# Designing an antibody against an AsnC/Lrp ligand-binding domain

The target is a protein from a marine sediment metagenome that contains the ligand-binding domain of an AsnC/Lrp transcription regulator.

Target sequence: MEKVYVLLKVEVGSEREVLNALDEIPDIKESYQIHGIYDIIIRVEAETLQEFKDVVYKRIKNIDKIRSTLTMICLKEGDVQVGV

Starting antibody Fv: VH: EVQLQESGPSLVKPSQTLSLTCSVTGDAVNRYFWSWIRKFPGNKLEYMGYISRRGRKFYHPSLKSRISITRDTSKNQYYLQLNSVTTEDTATYYCARDELDYWGQGTSVTVSS VL: DIVLTQSPATLSVTPGDSVSLSCRASQSVDSFLHWYQQKSHESPRLLIKYAKYSASGIPSRFSGSGSGTDFTLSINSVETEDFGMYFCQQNYQRPYTFGGGTKLEIK

Predicted structure:
Amino acid sequence: MEKVYVLLKVEVGSEREVLNALDEIPDIKESYQIHGIYDIIIRVEAETLQEFKDVVYKRIKNIDKIRSTLTMICLKEGDVQVGV
Amino acid sequence: EVQLQESGPSLVKPSQTLSLTCSVTGDAVNRYFWSWIRKFPGNKLEYMGYISRRGRKFYHPSLKSRISITRDTSKNQYYLQLNSVTTEDTATYYCARDELDYWGQGTSVTVSS
Amino acid sequence: DIVLTQSPATLSVTPGDSVSLSCRASQSVDSFLHWYQQKSHESPRLLIKYAKYSASGIPSRFSGSGSGTDFTLSINSVETEDFGMYFCQQNYQRPYTFGGGTKLEIK
Repeated sequence: MEKVYVLLKVEVGSEREVLNALDEIPDIKESYQIHGIYDIIIRVEAETLQEFKDVVYKRIKNIDKIRSTLTMICLKEGDVQVGV
Repeated sequence: EVQLQESGPSLVKPSQTLSLTCSVTGDAVNRYFWSWIRKFPGNKLEYMGYISRRGRKFYHPSLKSRISITRDTSKNQYYLQLNSVTTEDTATYYCARDELDYWGQGTSVTVSS
Repeated sequence: DIVLTQSPATLSVTPGDSVSLSCRASQSVDSFLHWYQQKSHESPRLLIKYAKYSASGIPSRFSGSGSGTDFTLSINSVETEDFGMYFCQQNYQRPYTFGGGTKLEIK
């Protein structure tokens, strides 16, 4: 199971509309309006990254008023060497 | 582990309201989509509608005037209400999660006088 | 509404045969097509999601292919436990719809 976070920048004033559209996507497990450079953060679960790209991201791309996205993939602890 | 269990009457008279409950264990009812599906005699399946994580609802257009899907997070349950039933509403009713990956066992409902 | 047409309606086979079940959509559903098995007196069981991805715990003899309007569920070397009804379902466009089913039965 892969955990993926996506940050969304949306058209000004469209945050609620986009959140409602995201709520229609079952694979999106959490969604929040945020304050900062991006407007919305979502958490997605998918069996594989390929499934995320083929399925979930495709649904997200079809939502109007999303201007850009940034995808963050949660790395497993054994896959990442963190500076101590 | 996620389990779903339908409950409600097995016999309803025409023109009355069918009310069903889906009890959910192993997960929180406000964290997923929750659907109602029914199977008619003759193995025809119909997707009736859902309630989303945020409480938004979708209903099949043919049922929109008669159907209501609601939930109670404190009881970890969600509900189907189908008004003004006829014999054509006789079916096995299923509750199901998300992309229909977990189903209840189904409850048989007969509408007759 | 998107109509899903399954064929054949009934497929009679001997255990060990390999089979293909067809689901055809009246308009494109992209890859948002899912396959379910329902045995007598049981609830439906998800087999294949998004045309080609196996659901958790599904034997490798089940596989799916297709996109757009034409989809196939393949069962390699049918086992006696595989007999029952098979349904396709789309969640591309509301209202979500099911196919009419294919009955897989012993010859």

The site spans helical stretches around Asp23, Glu24, Glu51, Asp54 and Arg59, a loop carrying Pro26 and Asp27, and a strand carrying Lys29 and Ser31.

H: and L: mark the binder's heavy and light chains, each numbered sequentially; residues without a prefix belong to the target. All structures and outcomes here are computed, not measured.

## H:Y50H/H:S52L

In CDR-H2, H:Tyr50 hydrogen-bonds to Glu24 and H:Ser52 to Asp23. Before this mutant goes on the order sheet, is it expected to hurt binding?

Result: No, it is predicted to be essentially neutral, and is not kept. H:His50 makes no lasting contact, while H:Leu52 rests against Asp23. The two hydrogen bonds may be dispensable, or the new packing may offset their loss.

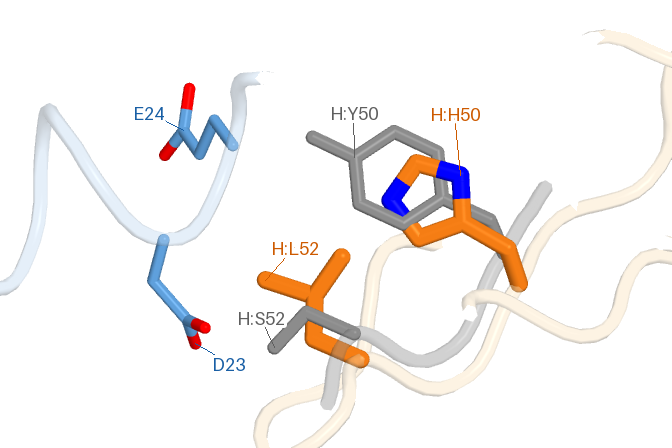
H:Y50H/H:S52L near Asp23 and Glu24, with old side chains gray, new ones orange and target residues blue. The close-ups each come from a single predicted structure, whose polar contacts are dashed; the text counts only contacts that most of the models share.

## H:R31I/H:R54S

H:Arg31 in CDR-H1 sits near the like-charged Arg43. H:Arg54 in CDR-H2 lies against Asp23 and hydrogen-bonds to Ser31, including its backbone. How does this mutant compare with the best design so far?

Result: It is predicted to underperform and is dropped. No reliable pose emerges. Serine may be too short to cover Asp23, but either mutation could be responsible.

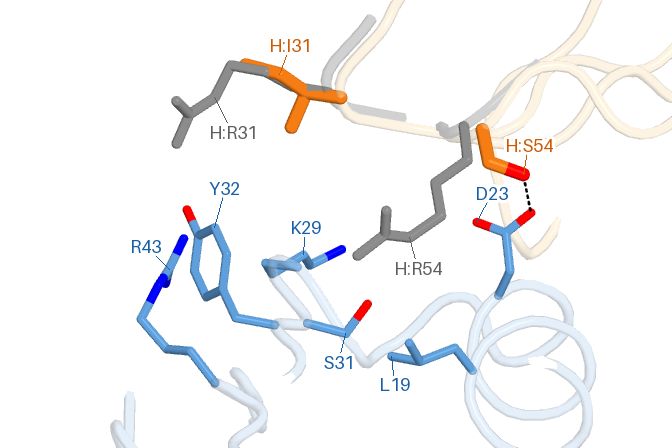
H:R31I/H:R54S with target Asp23, Ser31 and Arg43.

## H:R56K

H:Arg56 in CDR-H2 lies against Asn20 and Asp23 and forms a salt bridge with Glu24. Is the lysine mutant a stronger binder?

Result: No, it is predicted to be weaker and is set aside. Its pose is uncertain. Lysine keeps the charge, so arginine's reach and broad, flat guanidinium group probably matter.

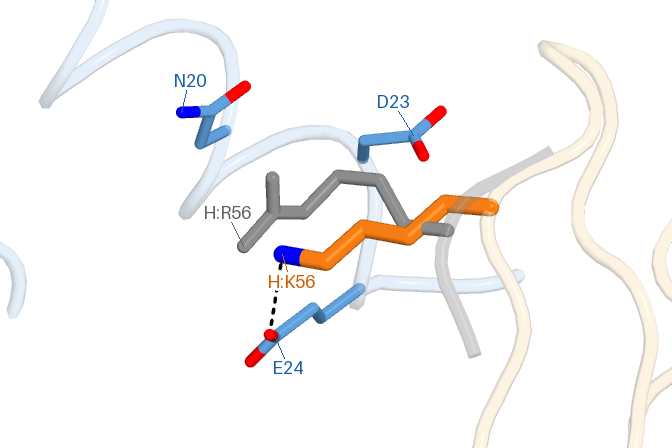
H:R56K with Asn20, Asp23 and Glu24.

## H:R56K/L:Y53W

The same lysine replaces H:Arg56 beside Glu24, and tryptophan replaces L:Tyr53, which touches Glu51 and hydrogen-bonds to Asp54 from CDR-L2. Does this mutant enhance binding?

Result: No, it greatly reduces predicted binding and is dropped. There is no dependable pose. Since it fares worse than lysine alone, tryptophan probably adds a cost, perhaps through its bulk or missing hydroxyl.

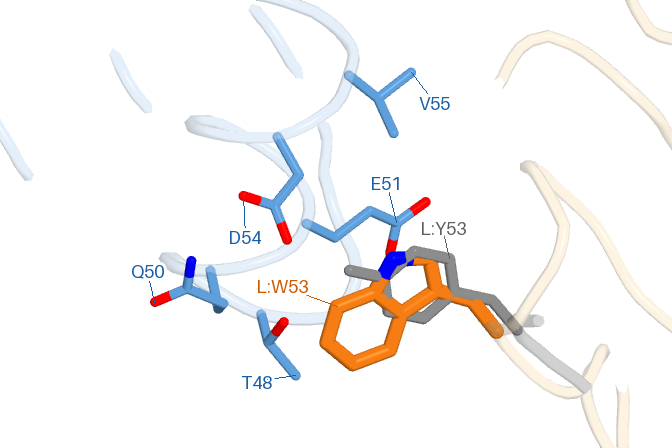
L:Y53W with Glu51, Asp54 and Val55.

## H:R56S/L:K52S

Serines replace H:Arg56, which pairs with Glu24, and L:Lys52 in CDR-L2, which pairs with Asp54. Would ordering this mutant be expected to cost us binding?

Result: Yes, predicted binding suffers, and it is not kept. The model finds no convincing placement. Removing positive charges that face acidic residues is a plausible cause.

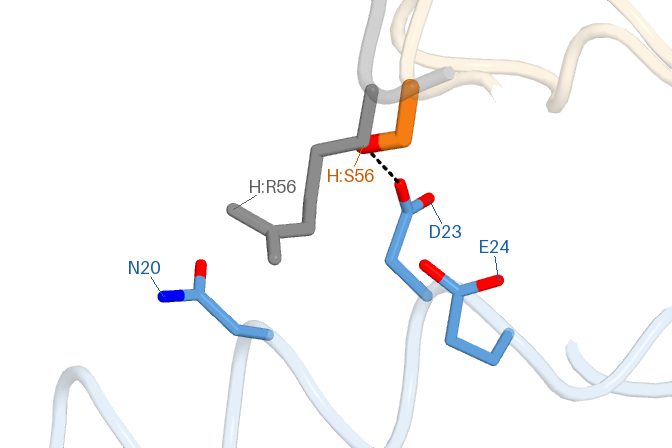
H:R56S with Asn20, Asp23 and Glu24.

## H:R56W/L:R94Y

H:Arg56 and L:Arg94, in CDR-L3, both form salt bridges with Glu24. How does an aromatic pair compare with the best design so far?

Result: It is predicted to underperform badly and is dropped. The pose is unresolved, but neutral rings would leave Glu24 without either of its positive partners.

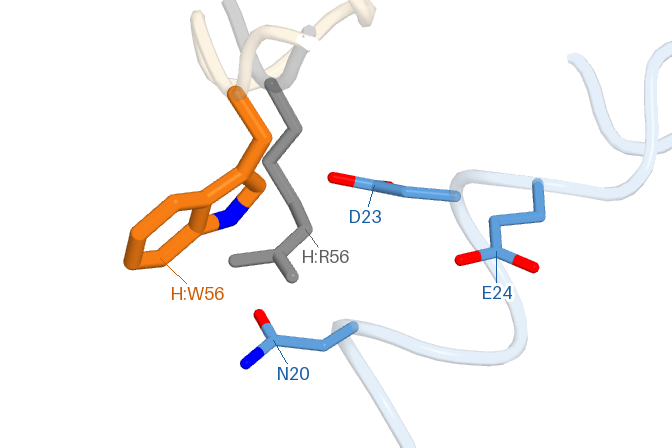
H:R56W with Asn20, Asp23 and Glu24.

## H:S52H/L:D30Q

H:Ser52 hydrogen-bonds to Asp23, and L:Asp30 in CDR-L1 forms a salt bridge with Lys58. Is this mutant a stronger binder?

Result: No, it is predicted to be much weaker and is discarded. No trustworthy pose is found. Leucine was tolerated at H:52 in another pairing, so size alone is a poor explanation; histidine's ring or the lost L:30 charge may matter.

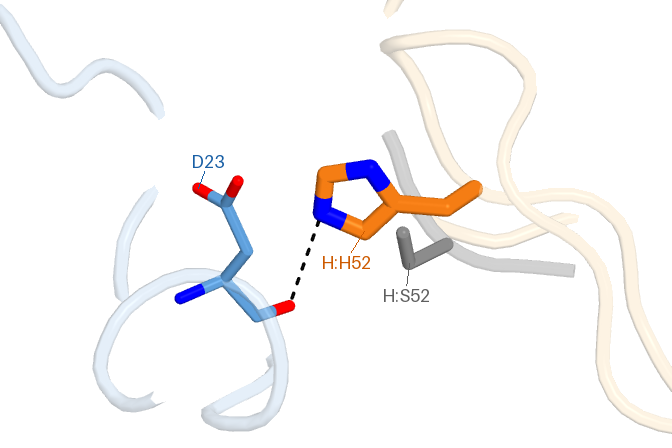
H:S52H with Asp23.

## H:Y32D/H:R56T

H:Tyr32 in CDR-H1 only grazes Lys29, while H:Arg56 contacts Asn20, Asp23 and Glu24. Does this mutant enhance binding?

Result: No, predicted binding falls sharply, and it is dropped. Its placement is uncertain. Every mutant lacking H:Arg56 has fared worse, which casts suspicion on the threonine and leaves the aspartate's effect unknown.

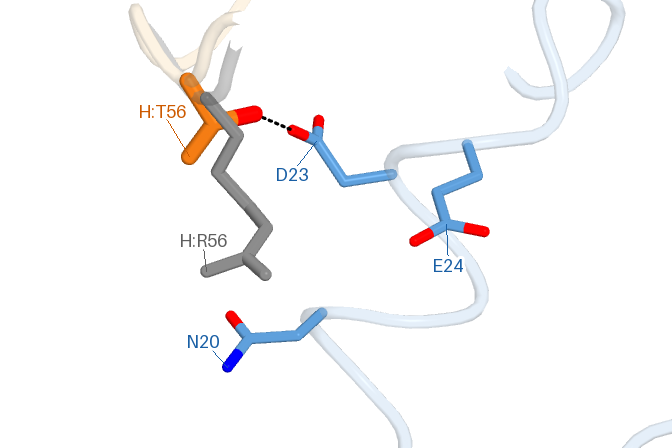
H:R56T with Asn20, Asp23 and Glu24.

## H:R54D

This mutation reverses the charge of H:Arg54, which contacts Asp23 and Ser31. Before we order it, is it expected to hurt binding?

Result: Yes, predicted binding suffers greatly, and it is not kept. No reliable pose emerges, though repulsion between the new carboxylate and Asp23 is a likely reason.

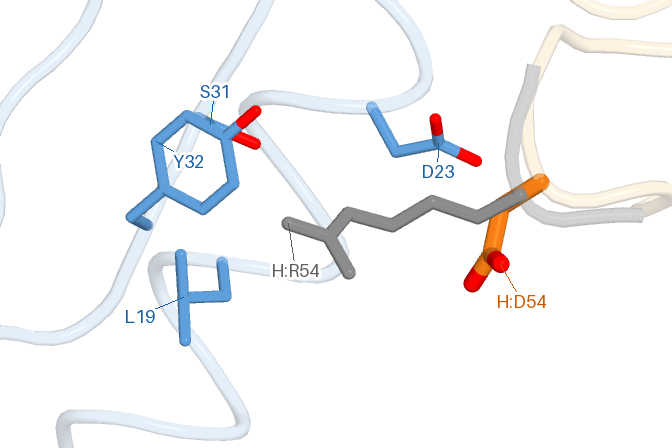
H:R54D with Leu19, Asp23 and Ser31.

## H:R54M/H:E99N

Methionine replaces H:Arg54 beside Asp23 and Ser31. Asparagine replaces H:Glu99 in CDR-H3, which rests on Pro26 near the like-charged Asp27. How does this mutant compare with the best design so far?

Result: It is predicted to outperform it and takes its place. H:Met54 lies against Asp23 and hydrogen-bonds to it through the binder backbone, while H:Asn99 still touches Pro26. H:Arg53 gains a salt bridge with Asp23 but loses its hydrogen bond to the Pro26 backbone.

A long, neutral side chain may suffice at H:54, and asparagine probably relieves repulsion from Asp27. Their separate contributions are unknown.

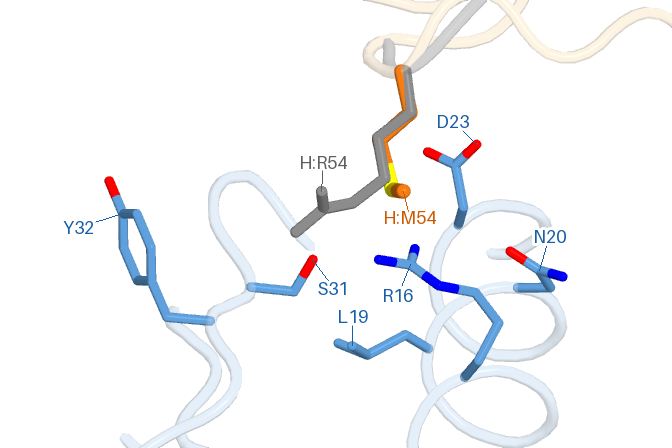
H:R54M with Asn20, Asp23 and Ser31.

## L:F32L

L:Phe32 in CDR-L1 sits against Val55 and Arg59. Is the leucine mutant a stronger binder?

Result: Yes, it is predicted to be stronger and becomes the best design so far. L:Leu32 keeps the Arg59 contact, and L:Tyr50 now touches Glu51. However, L:Asn91 loses its hydrogen bonds to Arg59, and L:Asp30 no longer packs against Lys58. These contacts do not readily explain the gain; a smaller side chain may let the light chain settle better.

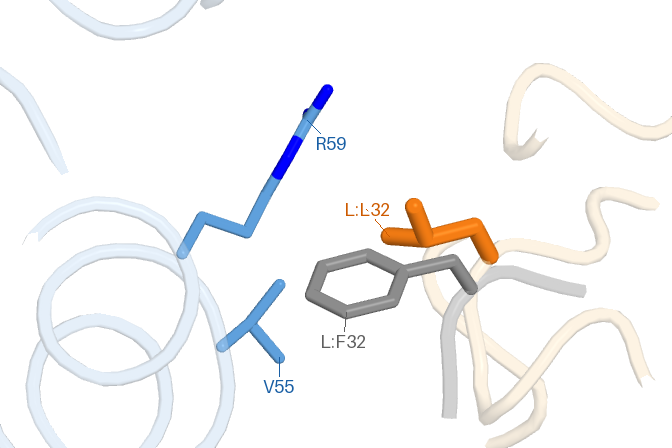
L:F32L with Val55 and Arg59.

## H:R31S/H:F33L

In CDR-H1, H:Arg31 remains near Arg43, and H:Phe33 covers Glu24 and Pro26. Does this mutant enhance binding?

Result: Yes, it enhances predicted binding and is carried forward. H:Ser31 has no lasting contact, and H:Leu33 only brushes Asp23 and Pro26. Relief of repulsion from Arg43 could contribute, although the H:R31I mutant also removed that charge and fared worse alongside H:R54S. Neither mutation can be credited alone.

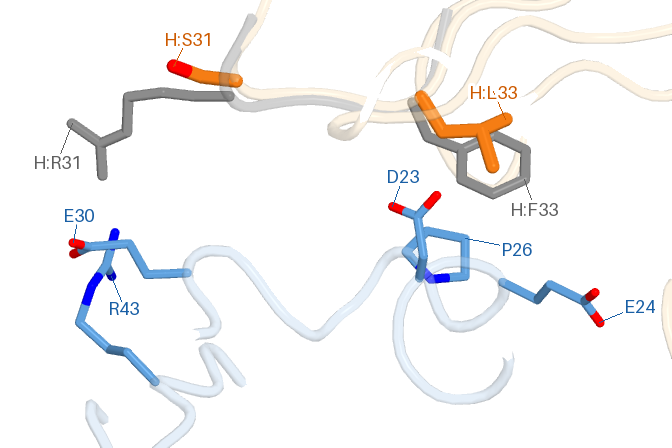
H:R31S/H:F33L with Asp23, Glu24, Pro26 and Arg43.

## H:D98G

H:Asp98 in CDR-H3 rests on Pro26 and forms a salt bridge with Lys29. If we order the glycine mutant, should we expect binding to suffer?

Result: Yes, predicted binding suffers, so the aspartate stays. H:Gly98 scarcely reaches Pro26, and leaving Lys29 without an acidic partner probably explains the loss.

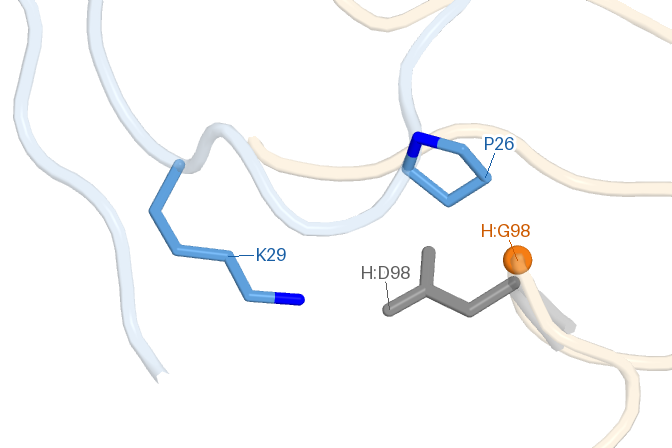
H:D98G with Pro26 and Lys29.

## H:Y50R/L:Y53W

H:Tyr50 now only skims Glu24, while L:Tyr53 touches Glu51 and hydrogen-bonds to Asp54. How does this mutant compare with the best design so far?

Result: It is predicted to underperform by a wide margin and is dropped. H:Arg50 gains a salt bridge with Glu24. L:Trp53 lies against Gln50 and Glu51 but lacks the Asp54 hydrogen bond, and L:Tyr50 shifts its packing from Glu51 to Asp27. Tryptophan is again suspect, though the arginine may also be costly.

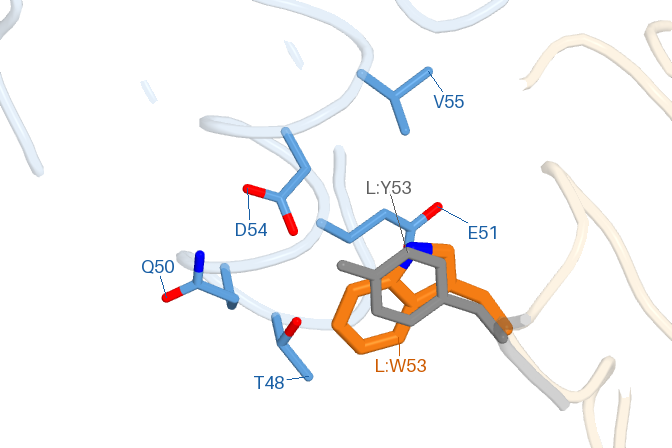
L:Y53W with Gln50, Glu51 and Asp54.

## H:L33W/H:S52T/H:D98G

H:Leu33 lightly touches Asp23 and Pro26, H:Ser52 hydrogen-bonds to Asp23, and H:Asp98 pairs with Lys29. Is this mutant a stronger binder?

Result: No, it is predicted to be weaker and is not kept. H:Trp33 covers Glu24 and Pro26 and hydrogen-bonds to the Asp23 backbone, while H:Thr52 preserves the bond to Asp23. H:Arg56 gives up packing against Asp23 but bonds to the Asn20 backbone and regains a salt bridge with Glu24. H:Gly98 makes no lasting contact, and the additions apparently cannot make up for leaving Lys29 unpaired.

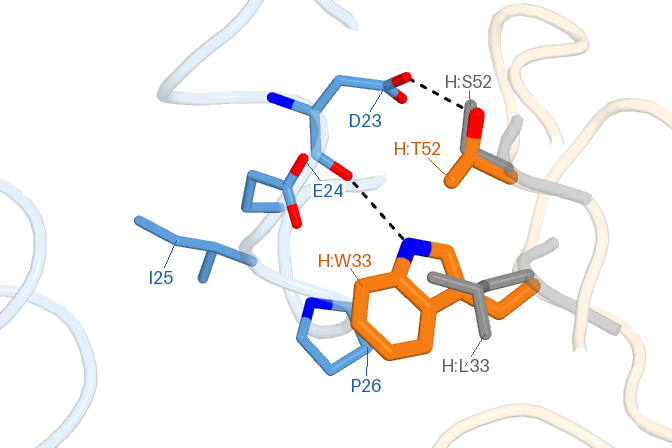
H:L33W/H:S52T with Asp23, Glu24 and Pro26.

## H:Y32D/H:D98G/L:N91A

H:Tyr32 grazes Lys29, H:Asp98 forms a salt bridge with it, and L:Asn91 in CDR-L3 now only brushes Arg59. Does this mutant enhance binding?

Result: Yes, it enhances predicted binding and becomes the best design so far. H:Asp32 takes over the Lys29 salt bridge, while H:Gly98 and L:Ala91 lightly touch Pro26 and Arg59, respectively. H:Tyr50 and H:Arg56 re-form their bonds to Glu24, and L:Tyr50 packs against Asp27, though L:Lys52 loses its salt bridge with Asp54.

Glycine at H:98 is probably tolerable here because Lys29 has another partner. No mutant isolates the source of the gain.

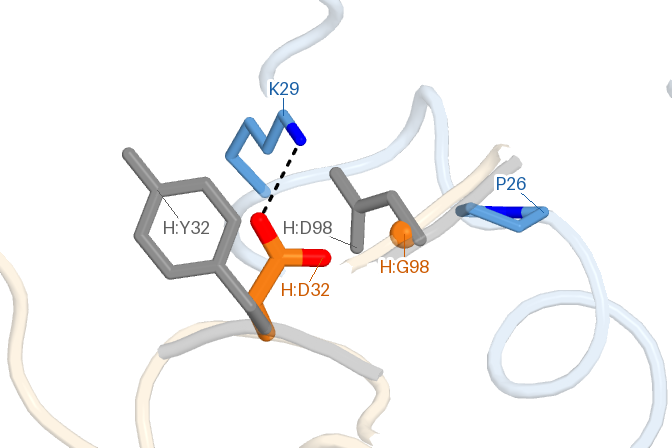
H:Y32D/H:D98G with Pro26 and Lys29.

## The best design

The best design overall carries H:R31S/H:Y32D/H:F33L/H:R54M/H:D98G/H:E99N and L:F32L/L:N91A. It is predicted to bind far better than the starting antibody, with a confidently modelled interface.

Final sequence: VH: EVQLQESGPSLVKPSQTLSLTCSVTGDAVNSDLWSWIRKFPGNKLEYMGYISRMGRKFYHPSLKSRISITRDTSKNQYYLQLNSVTTEDTATYYCARGNLDYWGQGTSVTVSS VL: DIVLTQSPATLSVTPGDSVSLSCRASQSVDSLLHWYQQKSHESPRLLIKYAKYSASGIPSRFSGSGSGTDFTLSINSVETEDFGMYFCQQAYQRPYTFGGGTKLEIK

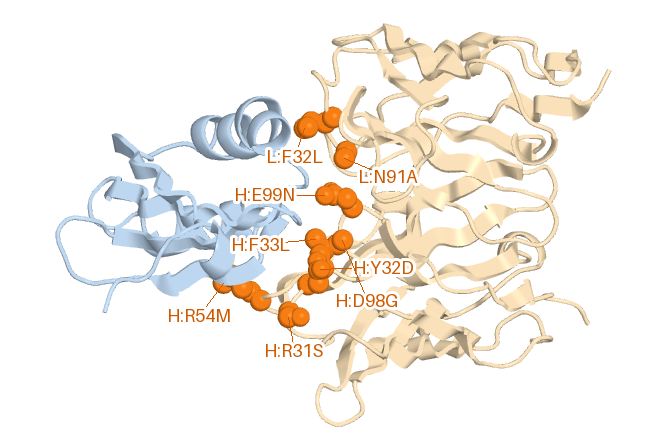
The final complex, with the target pale blue, the binder pale orange and side chains that differ from the start as orange spheres.

## What this target wants from a binder

The predictions favor arginines facing Asp23 and Glu24: H:Arg53, L:Arg94 and especially H:Arg56, where even lysine falls short. H:Tyr50 and H:Ser52 add hydrogen bonds that appear more negotiable. At H:54, a long side chain such as methionine suits the modelled site.

They also favor an acidic partner for Lys29, supplied by H:Asp32 in the best design, and neutral H:Asn99, which touches Pro26 and hydrogen-bonds to Asp27. On the light chain, L:Tyr50 and L:Tyr53 cover the surface around Glu51 and Val55, with L:Tyr50 hydrogen-bonding to Asp27 and Arg59 and L:Tyr53 to Asp54. Framework L:Lys49 pairs with Glu51, and leucine is preferred to phenylalanine at L:32 beside Arg59.

The predictions argue against an acid at H:54, replacing H:Arg56, leaving Lys29 unpaired and, less directly, tryptophan at L:53. Extra contacts alone do not guarantee better predicted binding.